Residue replacements in a minibinder designed against phosphinothricin N-acetyltransferase

The starting design was a helical minibinder of 66 residues that rested its second and third helices against the target, phosphinothricin N-acetyltransferase. All complexes were modelled, and the binding outcomes were predicted from them rather than measured.

Target sequence: MSATYPAAALLLRPSAAADLPALTALYGWHAQHGSGTFELEGPSLEEMARRRDDVLAKGLPWLVAERHGDLLGYAYAAPFRPRLAYRFALEDSIYLAPHAHRQGVGRALLAELISRCEAWGARQMFAVIGDSTNAASIGLHRALGFADVGTMHAAGWKFDRWLDVVIMQRRLGDGDATPPSDCPPAGGRS

Starting design: SEEEEVRRLAREFREAERRILRYSNSISIQILGQWGEAAIASGDADEIRRALRTAINLARGFEESQ

On binder helix 2, Ser28 lay against target Gly28, Ile31 against target Ser44 and Leu45, and Trp35 against target Pro21 and Ala22. On helix 3, Leu58 met a nonpolar target patch of Ala25, Leu26, Trp29 and Pro98, and Phe62 also touched Trp29. Hydrogen bonds joined binder Ser24 to target Gln32, Arg53 to the target His68 backbone, Asn57 to target Asp70 and His99, and Ser65 to target His33. Each step altered the best design so far, termed the incumbent.

Step 1 introduced Ser28→Asn and Ala51→Lys, and the predicted outcome was a large gain of affinity. Asn28 kept the serine's contact, reached target Ala25 and hydrogen-bonded to target Gln32 and the Gly28 backbone, as a longer amide side chain can. Lys51 only grazed target Ala18. The binder also shifted, bringing Ile31 from target Ser44 and Leu45 to Pro21, Leu32 onto target Ala25, and Thr54 into a hydrogen bond with the target Gly69 backbone. Asn28 seemed the likelier contributor, but neither replacement was tested alone. Both were carried forward.

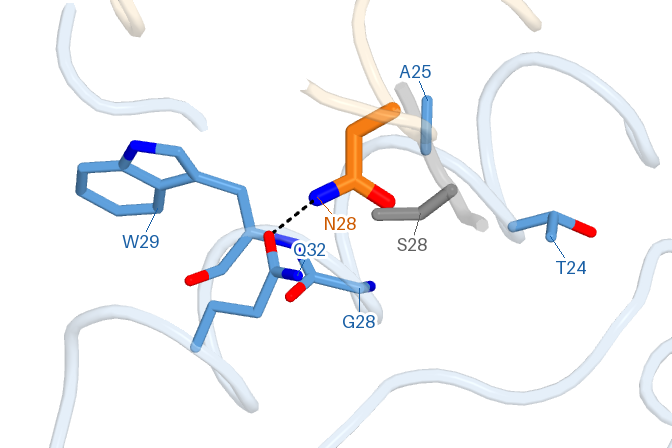
Ser28→Asn beside target Ala25, Gly28 and Gln32, with the old side chain in gray, the new one in orange and target residues in blue. In every panel, a dashed line is a polar contact in that particular model; the text counts only contacts that most of the models share.

In step 2, the Ile31→Leu, Leu58→Lys and Phe62→Val variant was predicted to be a far weaker binder than the incumbent. It could not be placed reliably and was dropped. In the incumbent, Ile31 had covered target Pro21, Thr24 and Ala25, Leu58 target Ala22 and Ala97, and Phe62 the patch around target Trp29. Adding a charge and removing a ring plausibly suited this largely nonpolar surface poorly.

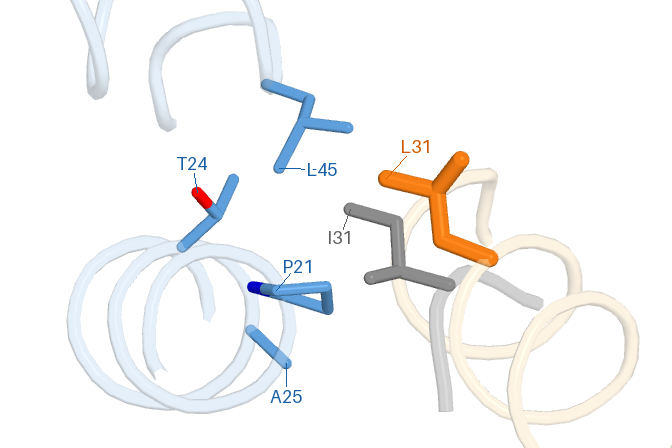
Ile31→Leu, laid onto the earlier pose, near target Pro21, Thr24, Ala25 and Leu45.

The binder with Leu32→Gln, Gly61→Gln and Phe62→Leu, from step 3, was computed to underperform the incumbent by a wide margin. No dependable pose emerged, and the incumbent stood. Leu32 had touched target Ala25 and Gly61 had skimmed target Pro98, so polar glutamines may have fitted badly, while leucine offered less surface than the Phe62 ring.

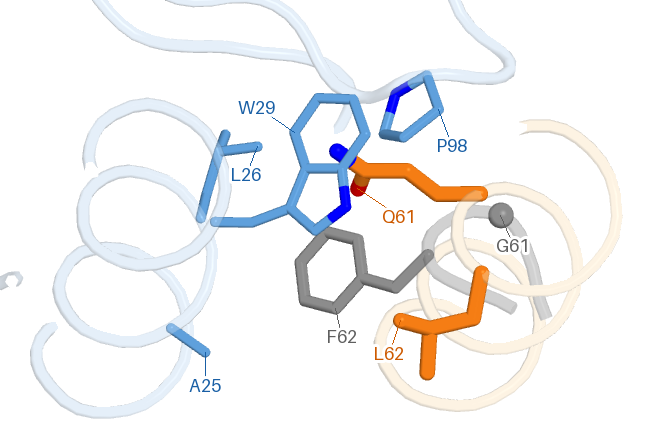
Phe62→Leu and Gly61→Gln, laid onto the earlier pose, near target Ala25, Leu26, Trp29 and Pro98.

The main point about Glu17→Leu and Ile40→Leu, in step 4, was that they strengthened the modelled interaction. Neither position, on helices 1 and 2 respectively, touched the target steadily before or after. Elsewhere, binder Ser26 took over from Asn28 in bonding to target Gln32, Asn28 switched from the target Gly28 backbone to that of Ala25, and Leu58 left target Ala22. These contacts did not explain the gain, though leucine's preference for helices may have steadied the fold. Both replacements were kept.

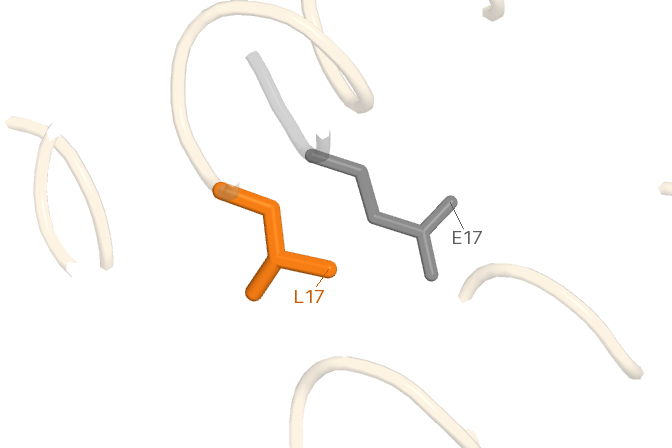
Glu17→Leu, with no target residue close enough to be drawn.

With Ala59→Leu, Gly61→Ala and Ser65→Ala on helix 3, in step 5, the predicted affinity rose. Where glycine had merely brushed target Pro98, Ala61 packed against both Pro98 and Trp29, and its backbone hydrogen-bonded to Trp29. Ala65 retained the serine's contact with target Trp29 and added His33, while position 59 remained without a steady partner. Small, helix-favoring side chains probably fitted closely here, although binder Ser26 and Asn28 lost their hydrogen bonds to the target. This variant became the incumbent.

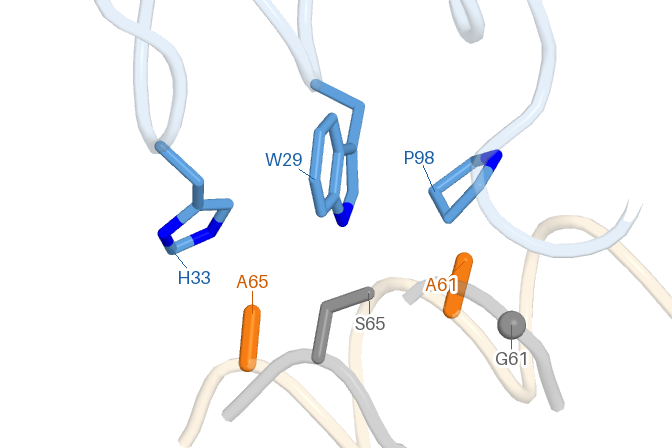
Ser65→Ala and Gly61→Ala beside target Trp29, His33 and Pro98.

In step 6, Ile31→Ser, Leu58→Met and Ala61→Trp appeared highly detrimental to predicted binding. The complex was too uncertain to interpret, and the variant was discarded. Ile31 had rested on target Pro21 and Leu58 on target Ala22 and Leu26. The replacements may have disturbed that packing, and tryptophan may have crowded the space Ala61 occupied beside target Trp29.

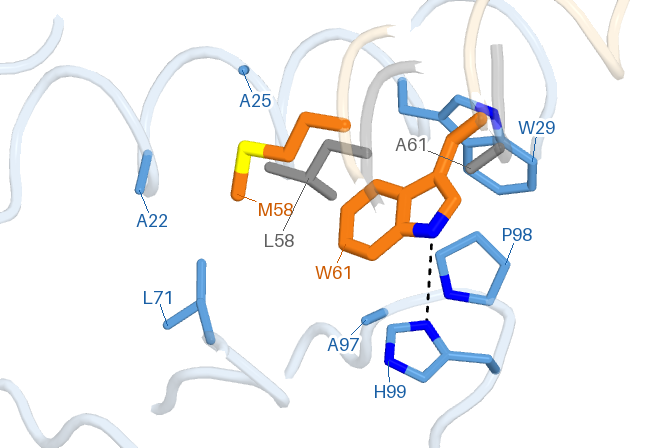
Ala61→Trp and Leu58→Met, laid onto the earlier pose, near target Ala22, Trp29, Pro98 and His99.

For step 7, Leu58→Val and Phe62→Asn, the prediction was a large loss of affinity. No trustworthy placement was found, and neither replacement was kept. The shorter valine perhaps failed to reach target Ala22 and Leu26, and asparagine lacked the aromatic face that Phe62 had presented to target Trp29.

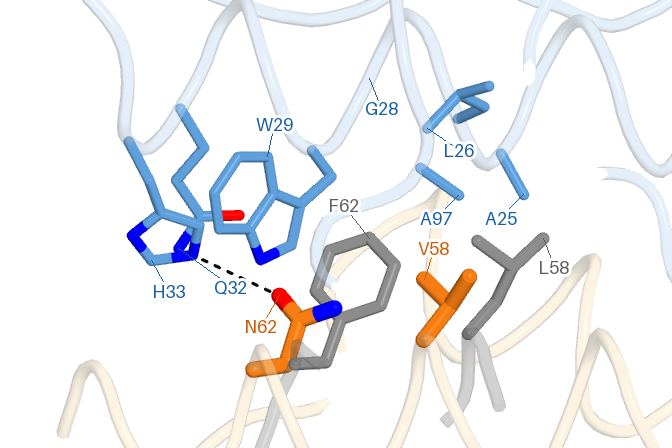
Phe62→Asn and Leu58→Val, laid onto the earlier pose, near target Ala25, Leu26 and Trp29.

The Ile31→Leu, Arg50→Thr and Phe62→Ser variant of step 8 was modelled as a much weaker binder than the incumbent. Leu31 kept target Pro21 and added Thr24 and Ala25, and Thr50 touched target Gly69 as arginine had. Ser62, however, scarcely reached target Trp29, and binder Ala65 lost that residue too. Poorer coverage of the tryptophan was a likely cause, and the variant was set aside.

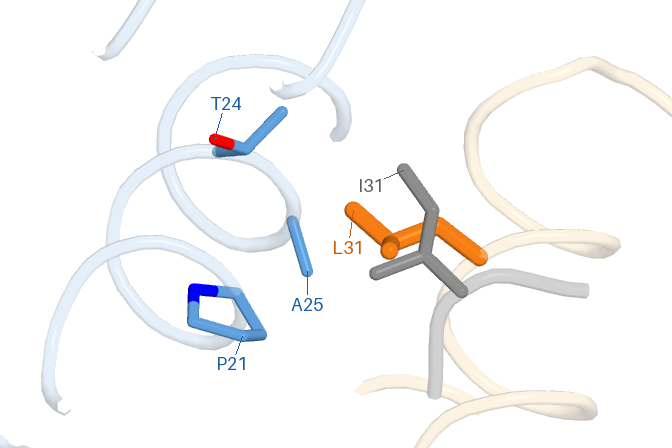
Ile31→Leu beside target Pro21, Thr24 and Ala25.

In step 9, the binder with Asn28→Asp, Trp35→Met and Asn57→Ser fell far short of the incumbent in predicted binding. Each new residue kept its predecessor's partners, and Asp28 even added a hydrogen bond to target Gln32, so the contacts left the loss unexplained. The incumbent was retained.

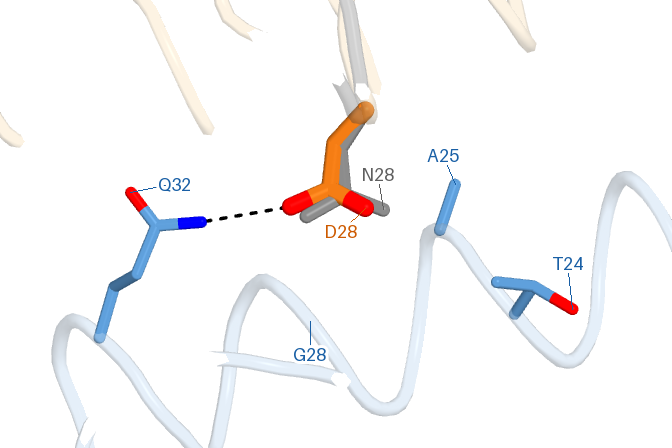
Asn28→Asp beside target Thr24, Ala25, Gly28 and Gln32.

What mattered about Arg53→His and Asn57→Ile, in step 10, was that they greatly weakened the computed interaction. His53 hydrogen-bonded to target Asp70 instead of the His68 backbone. Ile57 still touched target His99 but could not supply asparagine's hydrogen bond to Asp70. Losing a positive charge and a polar partner beside this acidic residue may have been costly, and the pair was rejected.

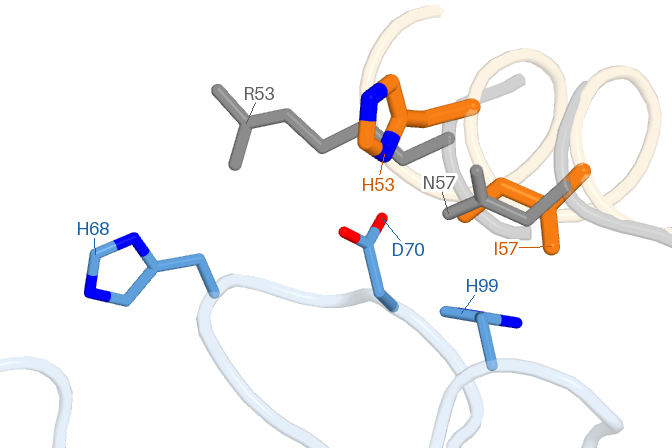
Arg53→His and Asn57→Ile beside target His68, Asp70 and His99.

With Asn57→Ser and Ala65→Ser, in step 11, the expected affinity fell sharply. Ser57 hydrogen-bonded to target Asp70 and His99 but no longer packed against the histidine, and Ser65 lost target His33. Binder Leu58 also left target Leu26, and the Ala61 backbone lost its bond to target Trp29. The new contacts apparently did not repay these losses, and the incumbent stayed.

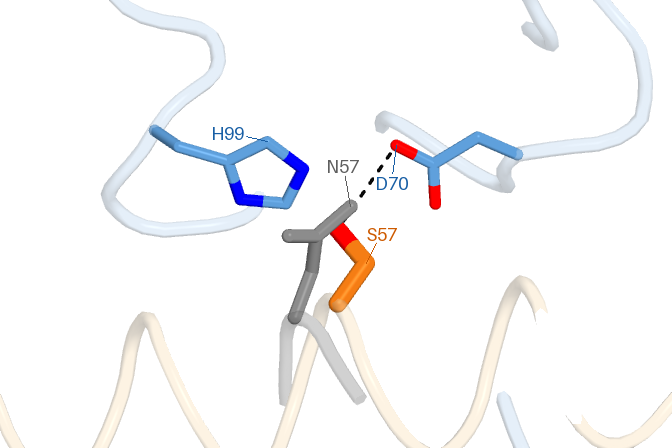
Asn57→Ser beside target Asp70 and His99.

In step 12, Asn28→Gly, Ile31→Val and Ala61→Gly appeared detrimental to modelled binding, though less severely. Val31 kept target Pro21 and added Leu45, but the glycines gave up firm contact, at position 28 with target Ala25 and at position 61 with target Trp29 and Pro98. They may also have loosened the helices. None of the replacements was adopted.

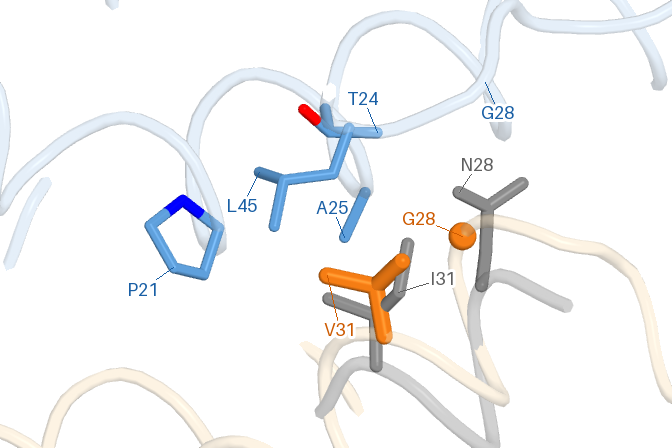
Ile31→Val and Asn28→Gly beside target Pro21, Thr24, Ala25 and Leu45.

Step 13 combined Ile31→Leu and Leu58→Gly, with a large predicted loss of affinity. The variant had no credible pose and was dropped. Since Leu31 had allowed a defined pose in step 8, suspicion fell on removing the side chain that met target Ala22 and Leu26.

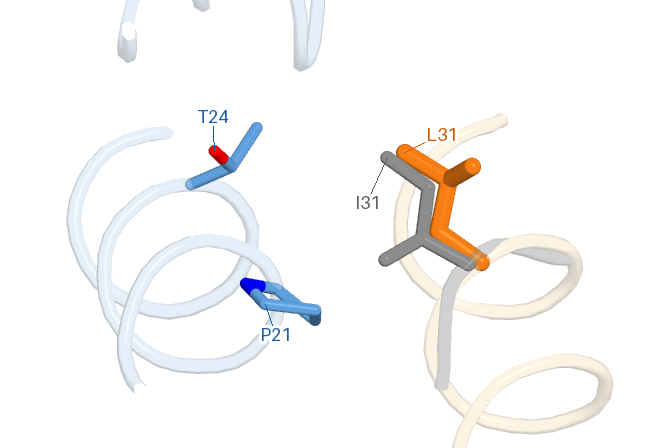
Ile31→Leu, laid onto the earlier pose, near target Pro21 and Thr24.

The Asn28→Gly and Trp35→Met variant of step 14 was computed to bind far more weakly than the incumbent. Binder Gly28 hardly reached target Ala25, and Met35 held target Pro21 but lost Ala22. The binder shifted, separating Leu58 from target Leu26 and Ala61 from target Trp29, which suggested that the larger side chains on helix 2 had helped to seat helix 3. The variant was not kept.

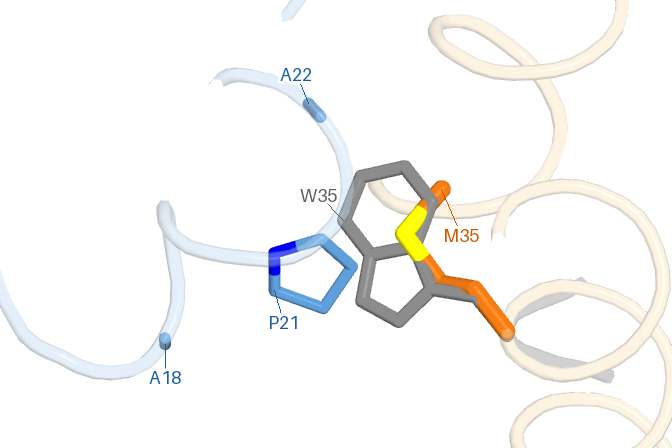
Trp35→Met beside target Ala18, Pro21 and Ala22.

In step 15, the binder with Ile31→Leu, Arg50→Gln and Ala61→Phe was predicted to underperform the incumbent greatly. Leu31 traded target Pro21 for Thr24 and Leu45, while Gln50 kept target Gly69 and hydrogen-bonded to Glu66. Phe61 still touched target Trp29 and Pro98 but lacked the backbone hydrogen bond. Binder Leu58 lost target Leu26 and Ala65 lost target His33, possibly because the bulky ring hindered close seating. The incumbent again stood.

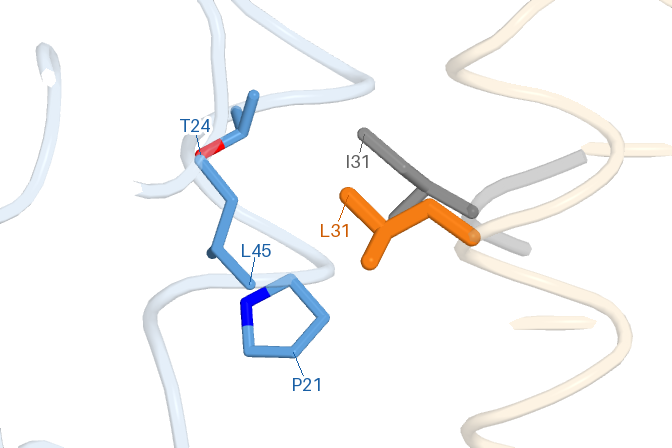
Ile31→Leu beside target Pro21, Thr24 and Leu45.

The best design overall came from step 5 and carried Glu17→Leu, Ser28→Asn, Ile40→Leu, Ala51→Lys, Ala59→Leu, Gly61→Ala and Ser65→Ala. It was predicted to bind far better than the starting design, with a confidently modelled interface.

Final design: SEEEEVRRLAREFREALRRILRYSNSINIQILGQWGEAALASGDADEIRRKLRTAINLLRAFEEAQ

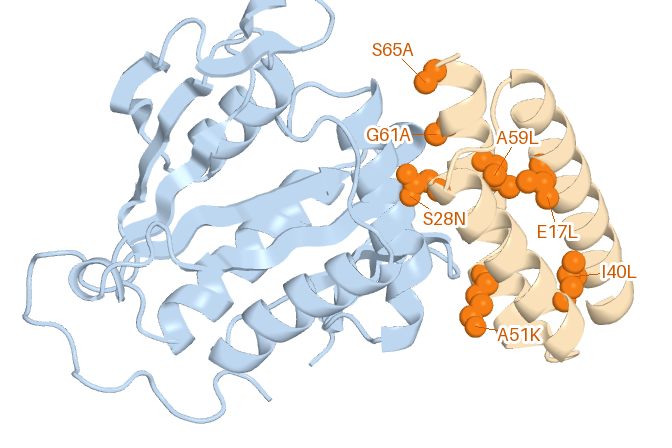
The final complex, with the target in pale blue, the binder in pale orange and side chains that differ from the start as orange spheres.

Because replacements always came in groups, preferences at single positions remained inferences. The predictions favored a nonpolar binder face along the target surface from Pro21 to His33: Ile31 and the broad Trp35 ring at target Pro21, Leu32 at target Ala25, Leu58 at target Ala22 and Leu26, and aromatic Phe62 with small Ala61 and Ala65 around target Trp29. At the edges they favored Asn28 beside target Ala25, and the hydrogen-bonding residues Arg53, Thr54 and Asn57 along target His68 to Leu71. They disfavored every variant that replaced binder Ile31, Trp35, Asn57, Leu58 or Phe62, even conservatively, along with those placing glycine at position 28, or glycine or a bulky side chain at position 61.